# A minibinder against a DUF7668 domain-containing protein

The target was a DUF7668 domain-containing protein from the unclassified Microgenomates group, possibly a single domain of it.

Target sequence: MLIALDQTVAEKIESAIRSIENELVNENYEKVVALTKDSRLTAKDVETALKNYSGKVTVAPGRVFDILEAIEISNFNPKAWAIDYDLWIDGKRSDLTLSLTVSFVGDETISSINNLHIL

Starting binder: MRREVYEELKSEMVNAIKQKKDLSALEEFEKRAKEILSKNGLENDPDFQYTIEQMLNILRAKFSQ

Backbone model:
């Protein structure tokens, strides 16, 4: 729930989000989906959501991760967190929200896109 | 209004996650989630319908462990 996650977990979640964000900035929608596992959205779905939204995805300032909310799904195997990450469009935080589930299997961080939608 | 509705749905999902329950927790969440949408005139909104479905999928995976 709160941002007070274990530091290592928070860093891994930030890294996973940044990887997806960078590919969105570069409009590499196939790579966005390739970075995830078992995501409902196809590359075309991601592209359509962004094309229907005015502007271009830009890199959010680092301080957004100081207040990022992650919902721990306790007793999940593997343990997972549900995250809502507002994309930044043309240098401003937007209402276009990337909903993710992030989990850890061994050393691997696994992300799944639940939705990309306007909130 | 959309953000506020979504936050209310998240609160209900968090409540369900915290309960040591099974199928009844899922049914209660679904009922409350649909009531939230109906109260806000969003019962036929396809994105919010999908949102509830994804939240249910998360809860089902949790309770299947």
């Amino acid at each position: 729930m709160l941002i007070a996650l274990d530091q290592t977990v928070a860093e891994k979640i930030e890294s996973a989000i940044r990887s997806i964000e960078n590919e969105l900035v570069n409009e590499n929608y196939e790579k966005v989906v390739a970075l995830t596992k078992d995501s409902r959205l196809t590359a075309k779905d991601v592209e359509t959501a962004l094309k229907n939204y005015s502007g271009k995805v830009t890199v959010a300032p680092g301080r957004v991760f100081d207040i990022l909310e992650a919902i721990e799904i306790s007793n999940f195997n593997p343990k997972a967190w549900a995250i809502d990450y507002d994309l930044w469009i043309d240098g401003k935080r937007s209402d276009l929200t990337l909903s993710l589930t992030v989990s850890f299997v061994g050393d691997e961080t696994i992300s799944s896109i639940n939705n990309l939608h306007i909130l | 209004m959309r953000r506020e509705v979504y936050e209310e749905l998240k609160s209900e999902m968090v409540n369900a996650i915290k309960q040591k329950k099974d199928l009844s927790a899922l049914e209660e969440f679904e009922k409350r989630a649909k009531e939230i949408l109906s109260k806000n005139g969003l019962e036929n909104d396809p994105d919010f319908q999908y949102t509830i479905e994804q939240m249910l999928n998360i809860l089902r995976a949790k309770f299947s462990q």

All structures and binding effects described here were computed rather than measured, and they may be mistaken.

## Helix 1 and the target's Asp84 and Asp86

The first step, Lys10Asn in the binder's helix 1, was predicted to weaken binding greatly. Lys10 had formed a salt bridge with the target's Asp84, and the mutant could not be placed reliably on the target. Asparagine is short and neutral, so it probably could not replace that charge pairing. The starting design remained the parent, the best design so far and the basis for the next mutation.

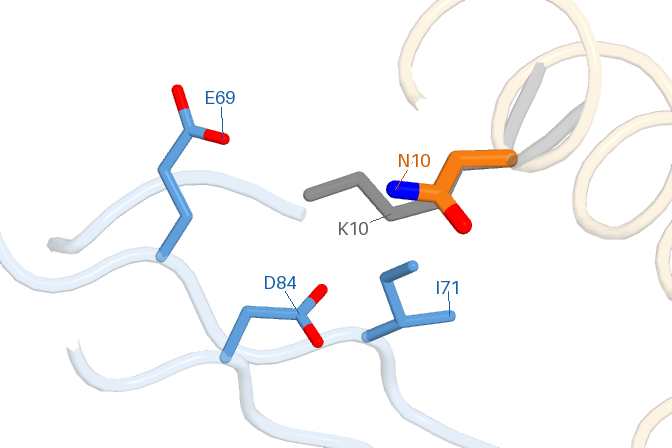
Lys10Asn laid onto the parent's pose, with the old side chain gray, the new one orange and the target's Glu69, Ile71 and Asp84 blue. Each close-up shows one of several predicted models, with close polar atoms joined by dashes; the text goes by what most predictions agree on, which may be fewer bonds.

With Arg3Lys, in the same helix, the modelled interaction became far weaker. Arg3 had paired with the target's Asp86 and rested against Leu119, despite the like charge of Arg93 nearby. The lysine variant had no trustworthy binding mode. Since the charge was preserved, arginine's reach and its flat, hydrogen-bonding guanidinium group may have been what mattered.

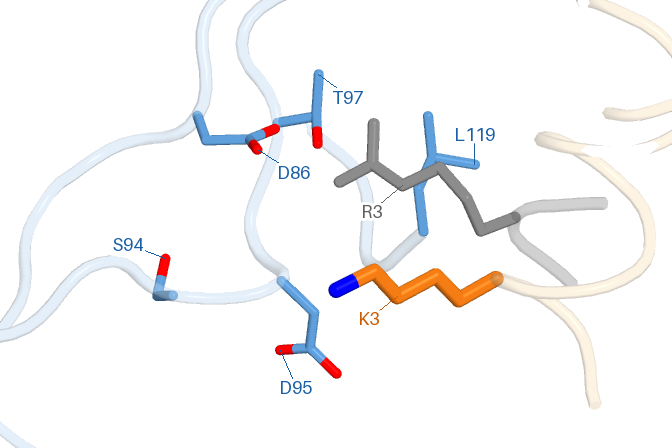
Arg3Lys beside the target's Asp86, Thr97 and Leu119.

Tyr6Lys, one turn along, was far inferior by the score. The tyrosine had hydrogen-bonded to the target's Asp84 and Ser99 while lying against Asp84, His117 and Leu119. With lysine, the binder's position became uncertain. A positive charge might seem suited to an aspartate neighbor, but a flexible chain presumably could not cover the surface that the ring had.

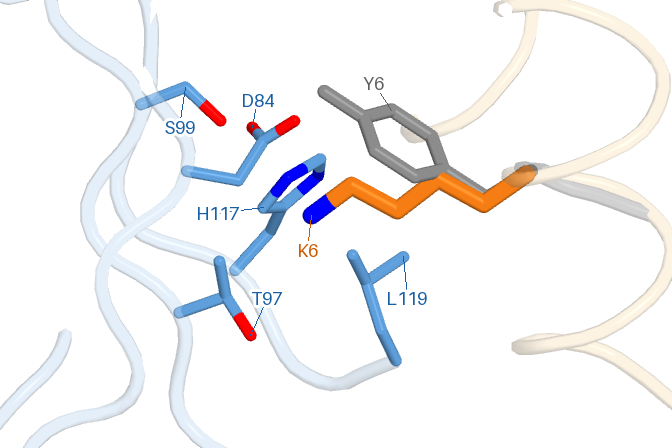
Tyr6Lys laid onto the parent's pose, near the target's Asp84, Ser99, His117 and Leu119.

## Helix 3, from the target's Arg40 to its Phe76 loop

Gln54Asn, in the binder's helix 3, was predicted to strengthen binding and gave a new parent. Glutamine had only grazed the target's Arg40 and Asn114. Asparagine settled against Asn114 and hydrogen-bonded to its backbone and to Arg40, suggesting that the shorter side chain held its polar end at a better distance. The binder's Lys62 also gained a hydrogen bond to the target's Ser74 backbone.

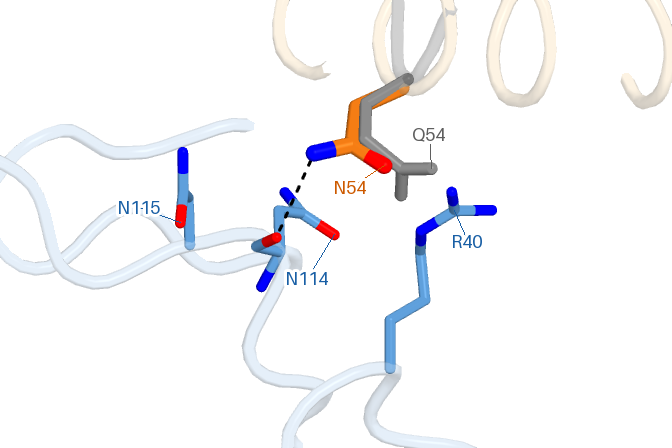
Gln54Asn with the target's Arg40, Asn114 and Asn115.

The modelled interaction grew stronger with Ala61Trp, near the end of helix 3, and this mutation was also carried forward. Alanine had touched the target's Phe76, whereas tryptophan spread across Ile73, Ser74, Pro78 and Ala80. Covering this largely nonpolar patch probably outweighed losses elsewhere, including the hydrogen bonds of the binder's Tyr6 to Ser99 and Lys62 to Ser74. The binder's Tyr50 meanwhile gained one to the Arg40 backbone.

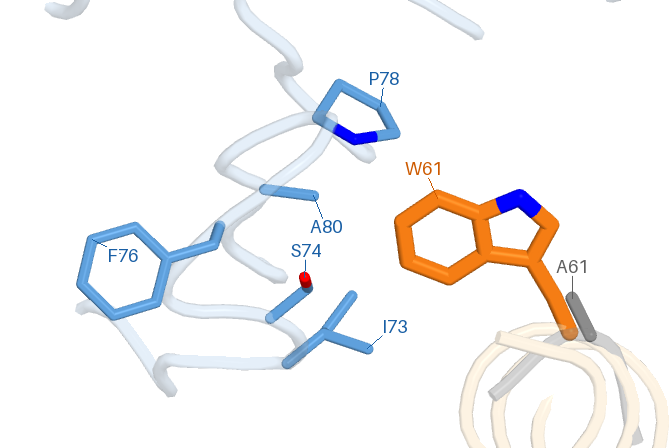
Ala61Trp among the target's Ile73, Ser74, Phe76, Pro78 and Ala80.

## Helix 1 beside the target's Ile71 and Ile73

Met13Phe, in helix 1, was expected to reduce affinity. Methionine had made only glancing contact with the target's Ile71, and phenylalanine merely brushed Ile71 and Ala82. Some contacts returned elsewhere, but the binder's Asp47 lost its hydrogen bonds to the target's Asn115 and His117, and Tyr50 lost its bond to Arg40. The rigid ring may have shifted the binder without adding useful packing.

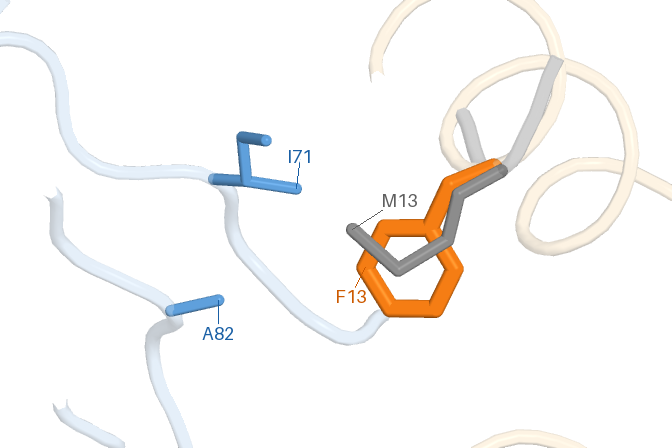
Met13Phe near the target's Ile71 and Ala82.

One turn further on, Ile17Gln was predicted to weaken binding sharply. In this parent, isoleucine lay only loosely against the target's Ile71, Glu72 and Ile73, yet its replacement left no dependable model of the complex. Such light contacts hardly explained the loss. A polar amide may have suited the neighboring isoleucines poorly, or disturbed the binder's own packing.

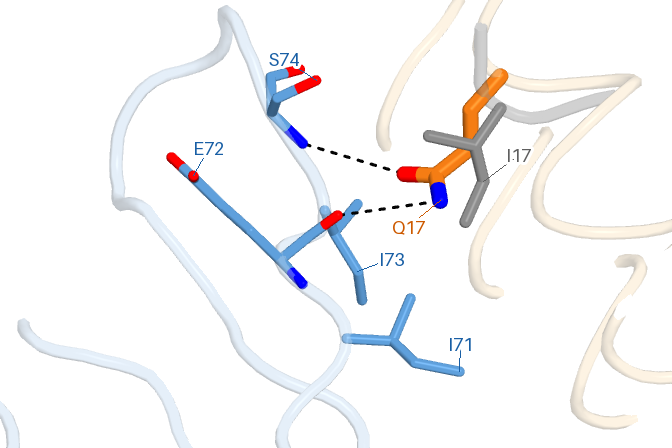
Ile17Gln beside the target's Ile71, Glu72, Ile73 and Ser74.

## Helix 3 at the rim near the target's Arg40

Asn57Glu, in helix 3, left the modelled interaction essentially unchanged, and the parent was retained. Both side chains just skimmed the target's Arg40. The added negative charge formed no salt bridge, which suggested that mere proximity to an opposite charge offered little.

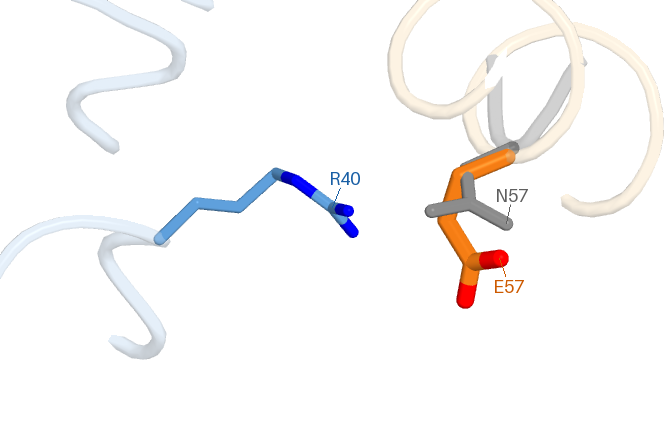
Asn57Glu near the target's Arg40.

The next step, Glu53Arg in the same helix, was inferior by the score. Glutamate had been in marginal contact with the target's Arg40, and arginine found no lasting partner. The binder's Tyr50 also lost its hydrogen bond to the Arg40 backbone and its contact with Leu41. Repulsion between the arginines may have loosened this edge.

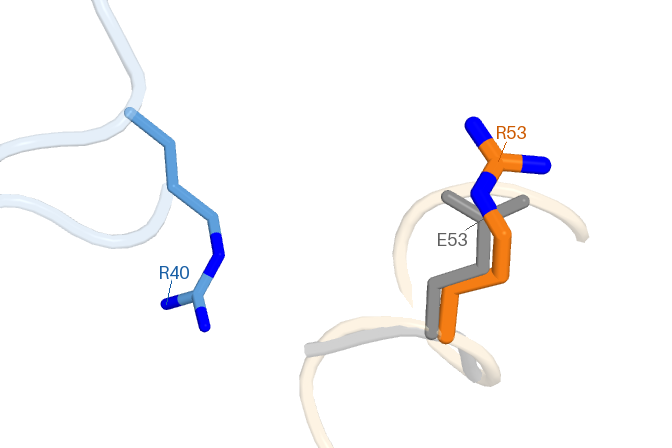
Glu53Arg near the target's Arg40.

## Both helices across the target's strands and loops

Tyr6Glu, in helix 1, was expected to reduce affinity severely. The tyrosine's hydrogen bond to the target's Asp84 and its packing on Asp84, His117 and Leu119 gave way to an unreliable placement of the binder. Glutamate could have repelled Asp84, but lysine had fared badly too, so loss of the hydroxyl-bearing ring was the likelier common cause.

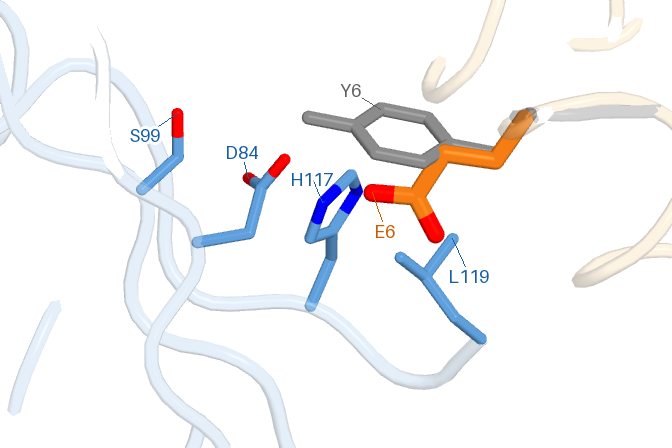
Tyr6Glu laid onto the parent's pose, near the target's Asp84, Ser99, His117 and Leu119.

By the score, Lys62Val at the end of helix 3 was level with the parent, and it was not adopted. Valine leaned on the target's Ile73 as lysine had. The contact apparently needed only some hydrocarbon, with little role for the charge.

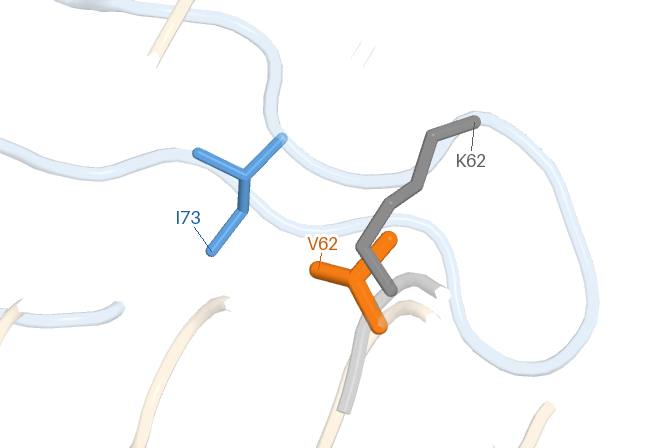
Lys62Val against the target's Ile73.

Asn54Asp, in mid-helix 3, was likewise predicted to leave binding about the same, so asparagine stayed. Aspartate still lay against the target's Arg40 and Asn114 and formed a salt bridge with Arg40, but gave up the hydrogen bond to the Asn114 backbone. The binder's Tyr50 also lost its Arg40 hydrogen bond and its Leu41 contact. The gain and the losses seemed to cancel.

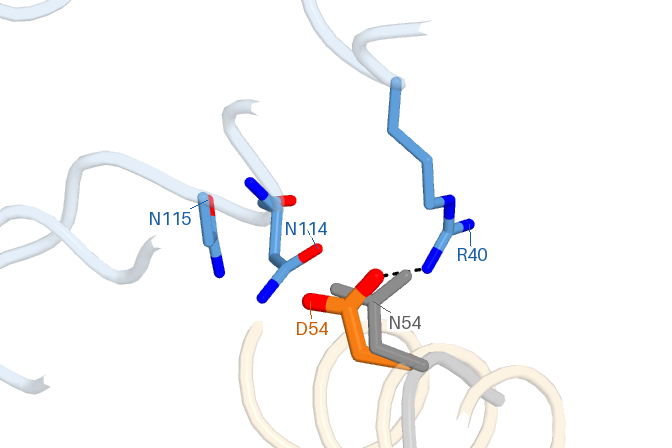
Asn54Asp with the target's Arg40, Asn114 and Asn115.

Tyr50His, a turn earlier in helix 3, made the modelled interaction much weaker. Tyrosine had packed against the target's Arg40, Leu41 and Asn115 and hydrogen-bonded to the Arg40 backbone. Histidine bonded to the Asn114 backbone instead and no longer reached Leu41, while the binder's Asp47 lost its hydrogen bonds to Asn115 and His117. The smaller, more polar ring probably filled the site poorly.

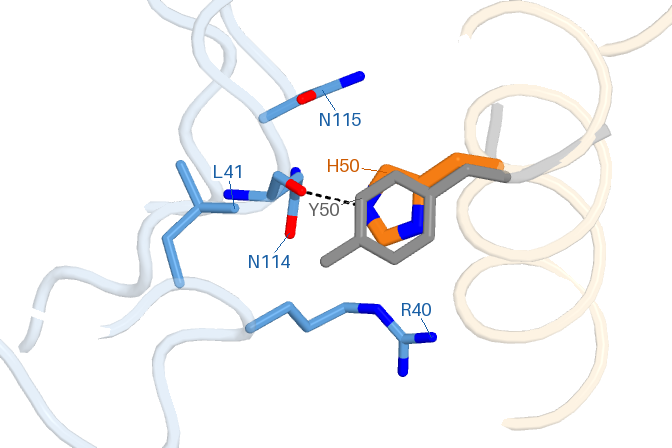
Tyr50His among the target's Arg40, Leu41, Asn114 and Asn115.

At the start of helix 1, Arg2Tyr was far inferior by the score. Arg2 had simply rested on the target's terminal Leu119, yet the tyrosine variant could not be positioned with any certainty. That modest contact did not account for so large an effect.

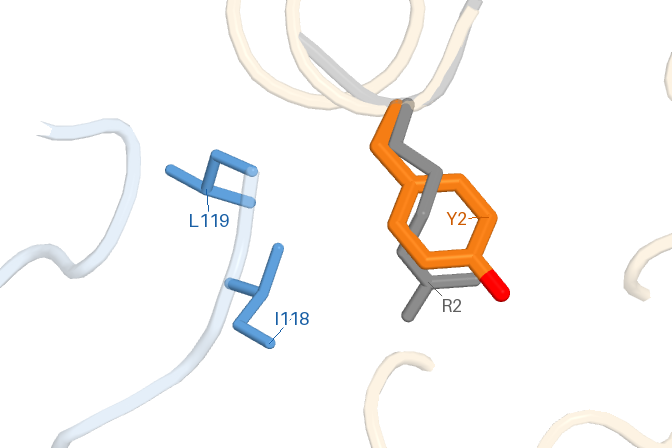
Arg2Tyr laid onto the parent's pose, near the target's Ile118 and Leu119.

## The two ends of helix 3

Tyr50Phe, early in helix 3, was expected to enhance affinity and became the parent. Phenylalanine gave up the hydrogen bond to the target's Arg40 backbone but kept the packing on Arg40, Leu41 and Asn115. Further along, the binder's Trp61 exchanged contact with Ser74 for Phe76 and Thr101, and Lys62 regained its bond to the Ser74 backbone. The six-membered ring thus seemed to matter more than the hydroxyl, whose removal may have let the helix seat better.

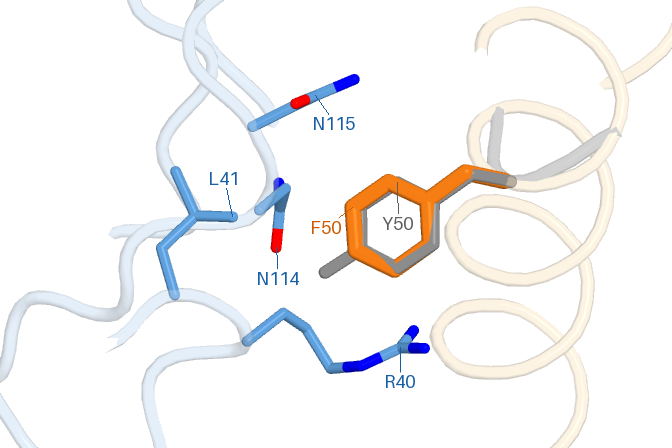
Tyr50Phe among the target's Arg40, Leu41, Asn114 and Asn115.

With Trp61Val, at the far end of that helix, the modelled interaction got weaker. Tryptophan had spanned the target's Ile73, Phe76, Pro78, Ala80 and Thr101; valine, like the original alanine, reached only Phe76. The binder's Lys62 also came away from Ile73, although Gln65 gained contact with Asn77. Nonpolar character was apparently insufficient without breadth.

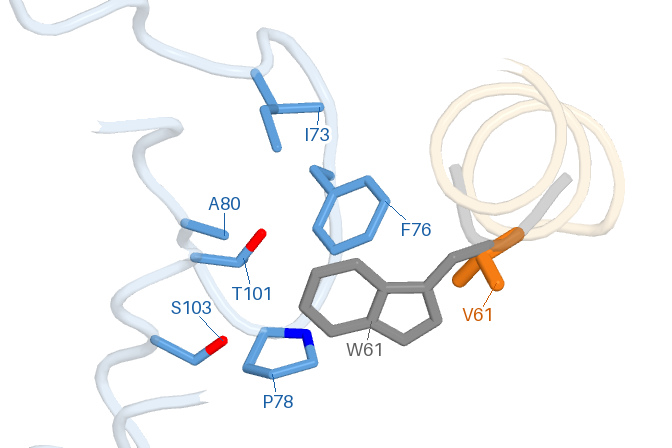
Trp61Val with the target's Ile73, Phe76, Pro78, Ala80 and Thr101.

Phe50Leu, in helix 3, was predicted to weaken binding greatly. Leucine kept the contact with the target's Asn115 but lost Arg40 and Leu41. The binder's Asp47 shed its hydrogen bonds and Ile17 left the target's Ile73, and gains at the binder's Arg2 and Tyr6 did not compensate. Taken with the histidine result, this suggested that the site needed a full six-membered aromatic ring.

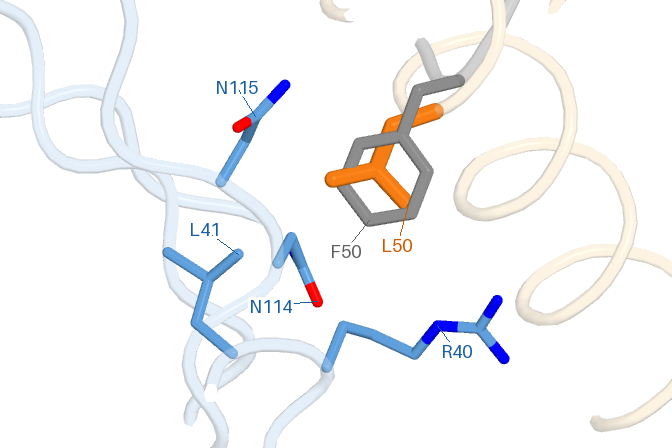
Phe50Leu among the target's Arg40, Leu41, Asn114 and Asn115.

Asp47Asn, at the start of helix 3, was expected to have little effect on affinity and was not kept. Asparagine preserved the hydrogen bonds to the target's Asn115 and His117, though not the packing on His117, so the charge seemed dispensable. Elsewhere the binder's Arg2 and Tyr6 gained contacts while Trp61 and Lys62 lost some.

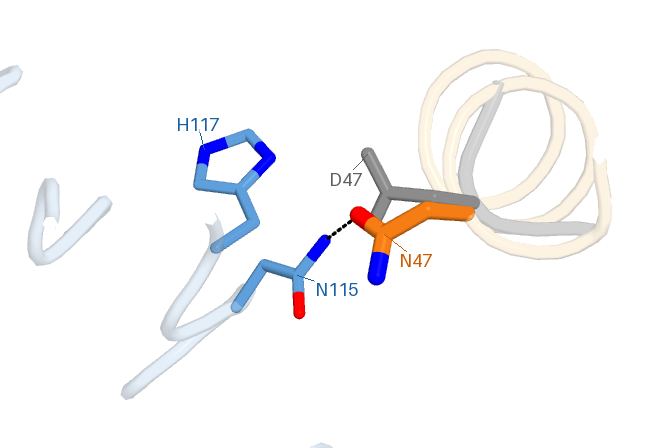
Asp47Asn with the target's Asn115 and His117.

## Helix 1 at the target's Ile73

Ile17Gln, tried in helix 1 of the newer parent, was far inferior by the score. Glutamine kept isoleucine's contact with the target's Ile73 and added a hydrogen bond to the Glu72 backbone. However, the binder's Trp61 lost Phe76 and Thr101, and Lys62 lost Phe76, although Arg2 gained contacts at the target's C-terminus. The amide may have unsettled the nonpolar cluster around Ile73, consistent with its earlier result.

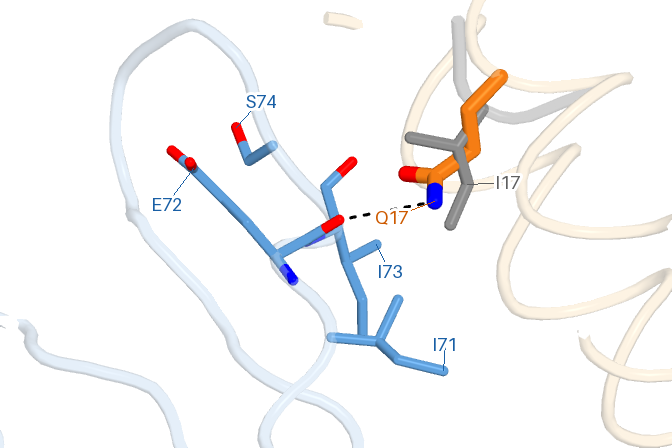
Ile17Gln in the newer parent, beside the target's Ile71, Glu72, Ile73 and Ser74.

## The interface as a whole

The best design combined Gln54Asn, Ala61Trp and Tyr50Phe. It was predicted to bind far more strongly than the starting design, and its interface was modelled with confidence.

Final binder: MRREVYEELKSEMVNAIKQKKDLSALEEFEKRAKEILSKNGLENDPDFQFTIENMLNILRWKFSQ

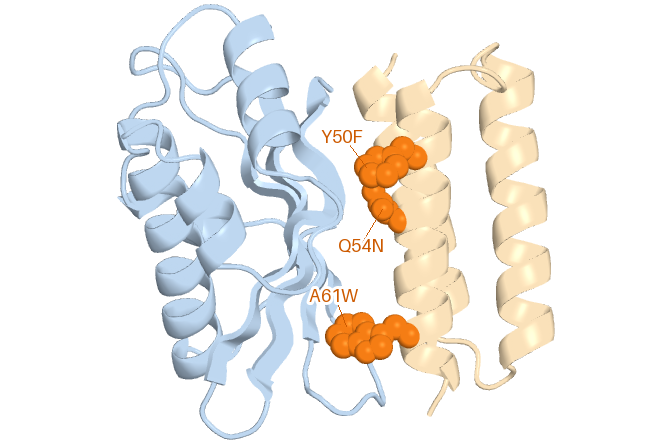
The final complex, with the target pale blue, the binder pale orange and the side chains that differ from the start as orange spheres.

On the binder's helix 1, the predictions favored arginine at position 3 for the target's Asp86, lysine at 10 for Asp84 and Glu69, and tyrosine at 6 against Asp84, His117 and Leu119. They also favored keeping Arg2, for unclear reasons, and the nonpolar Ile17 beside the target's Ile73.

On helix 3, they favored phenylalanine at 50 against the target's Arg40, Leu41 and Asn115, and a broad tryptophan at 61 over the patch around Ile73 and Phe76. Short polar side chains, asparagine or aspartate, suited position 54 by the target's Arg40 and Asn114, and position 47 by Asn115 and His117. Positions 57 and 62 tolerated the substitutions tried.

The predictions argued against smaller or charged replacements for the rings at binder positions 6, 50 and 61, and against a polar amide at 17, phenylalanine at 13 or a positive charge at 53. Extra hydrogen bonds did not make up for lost packing.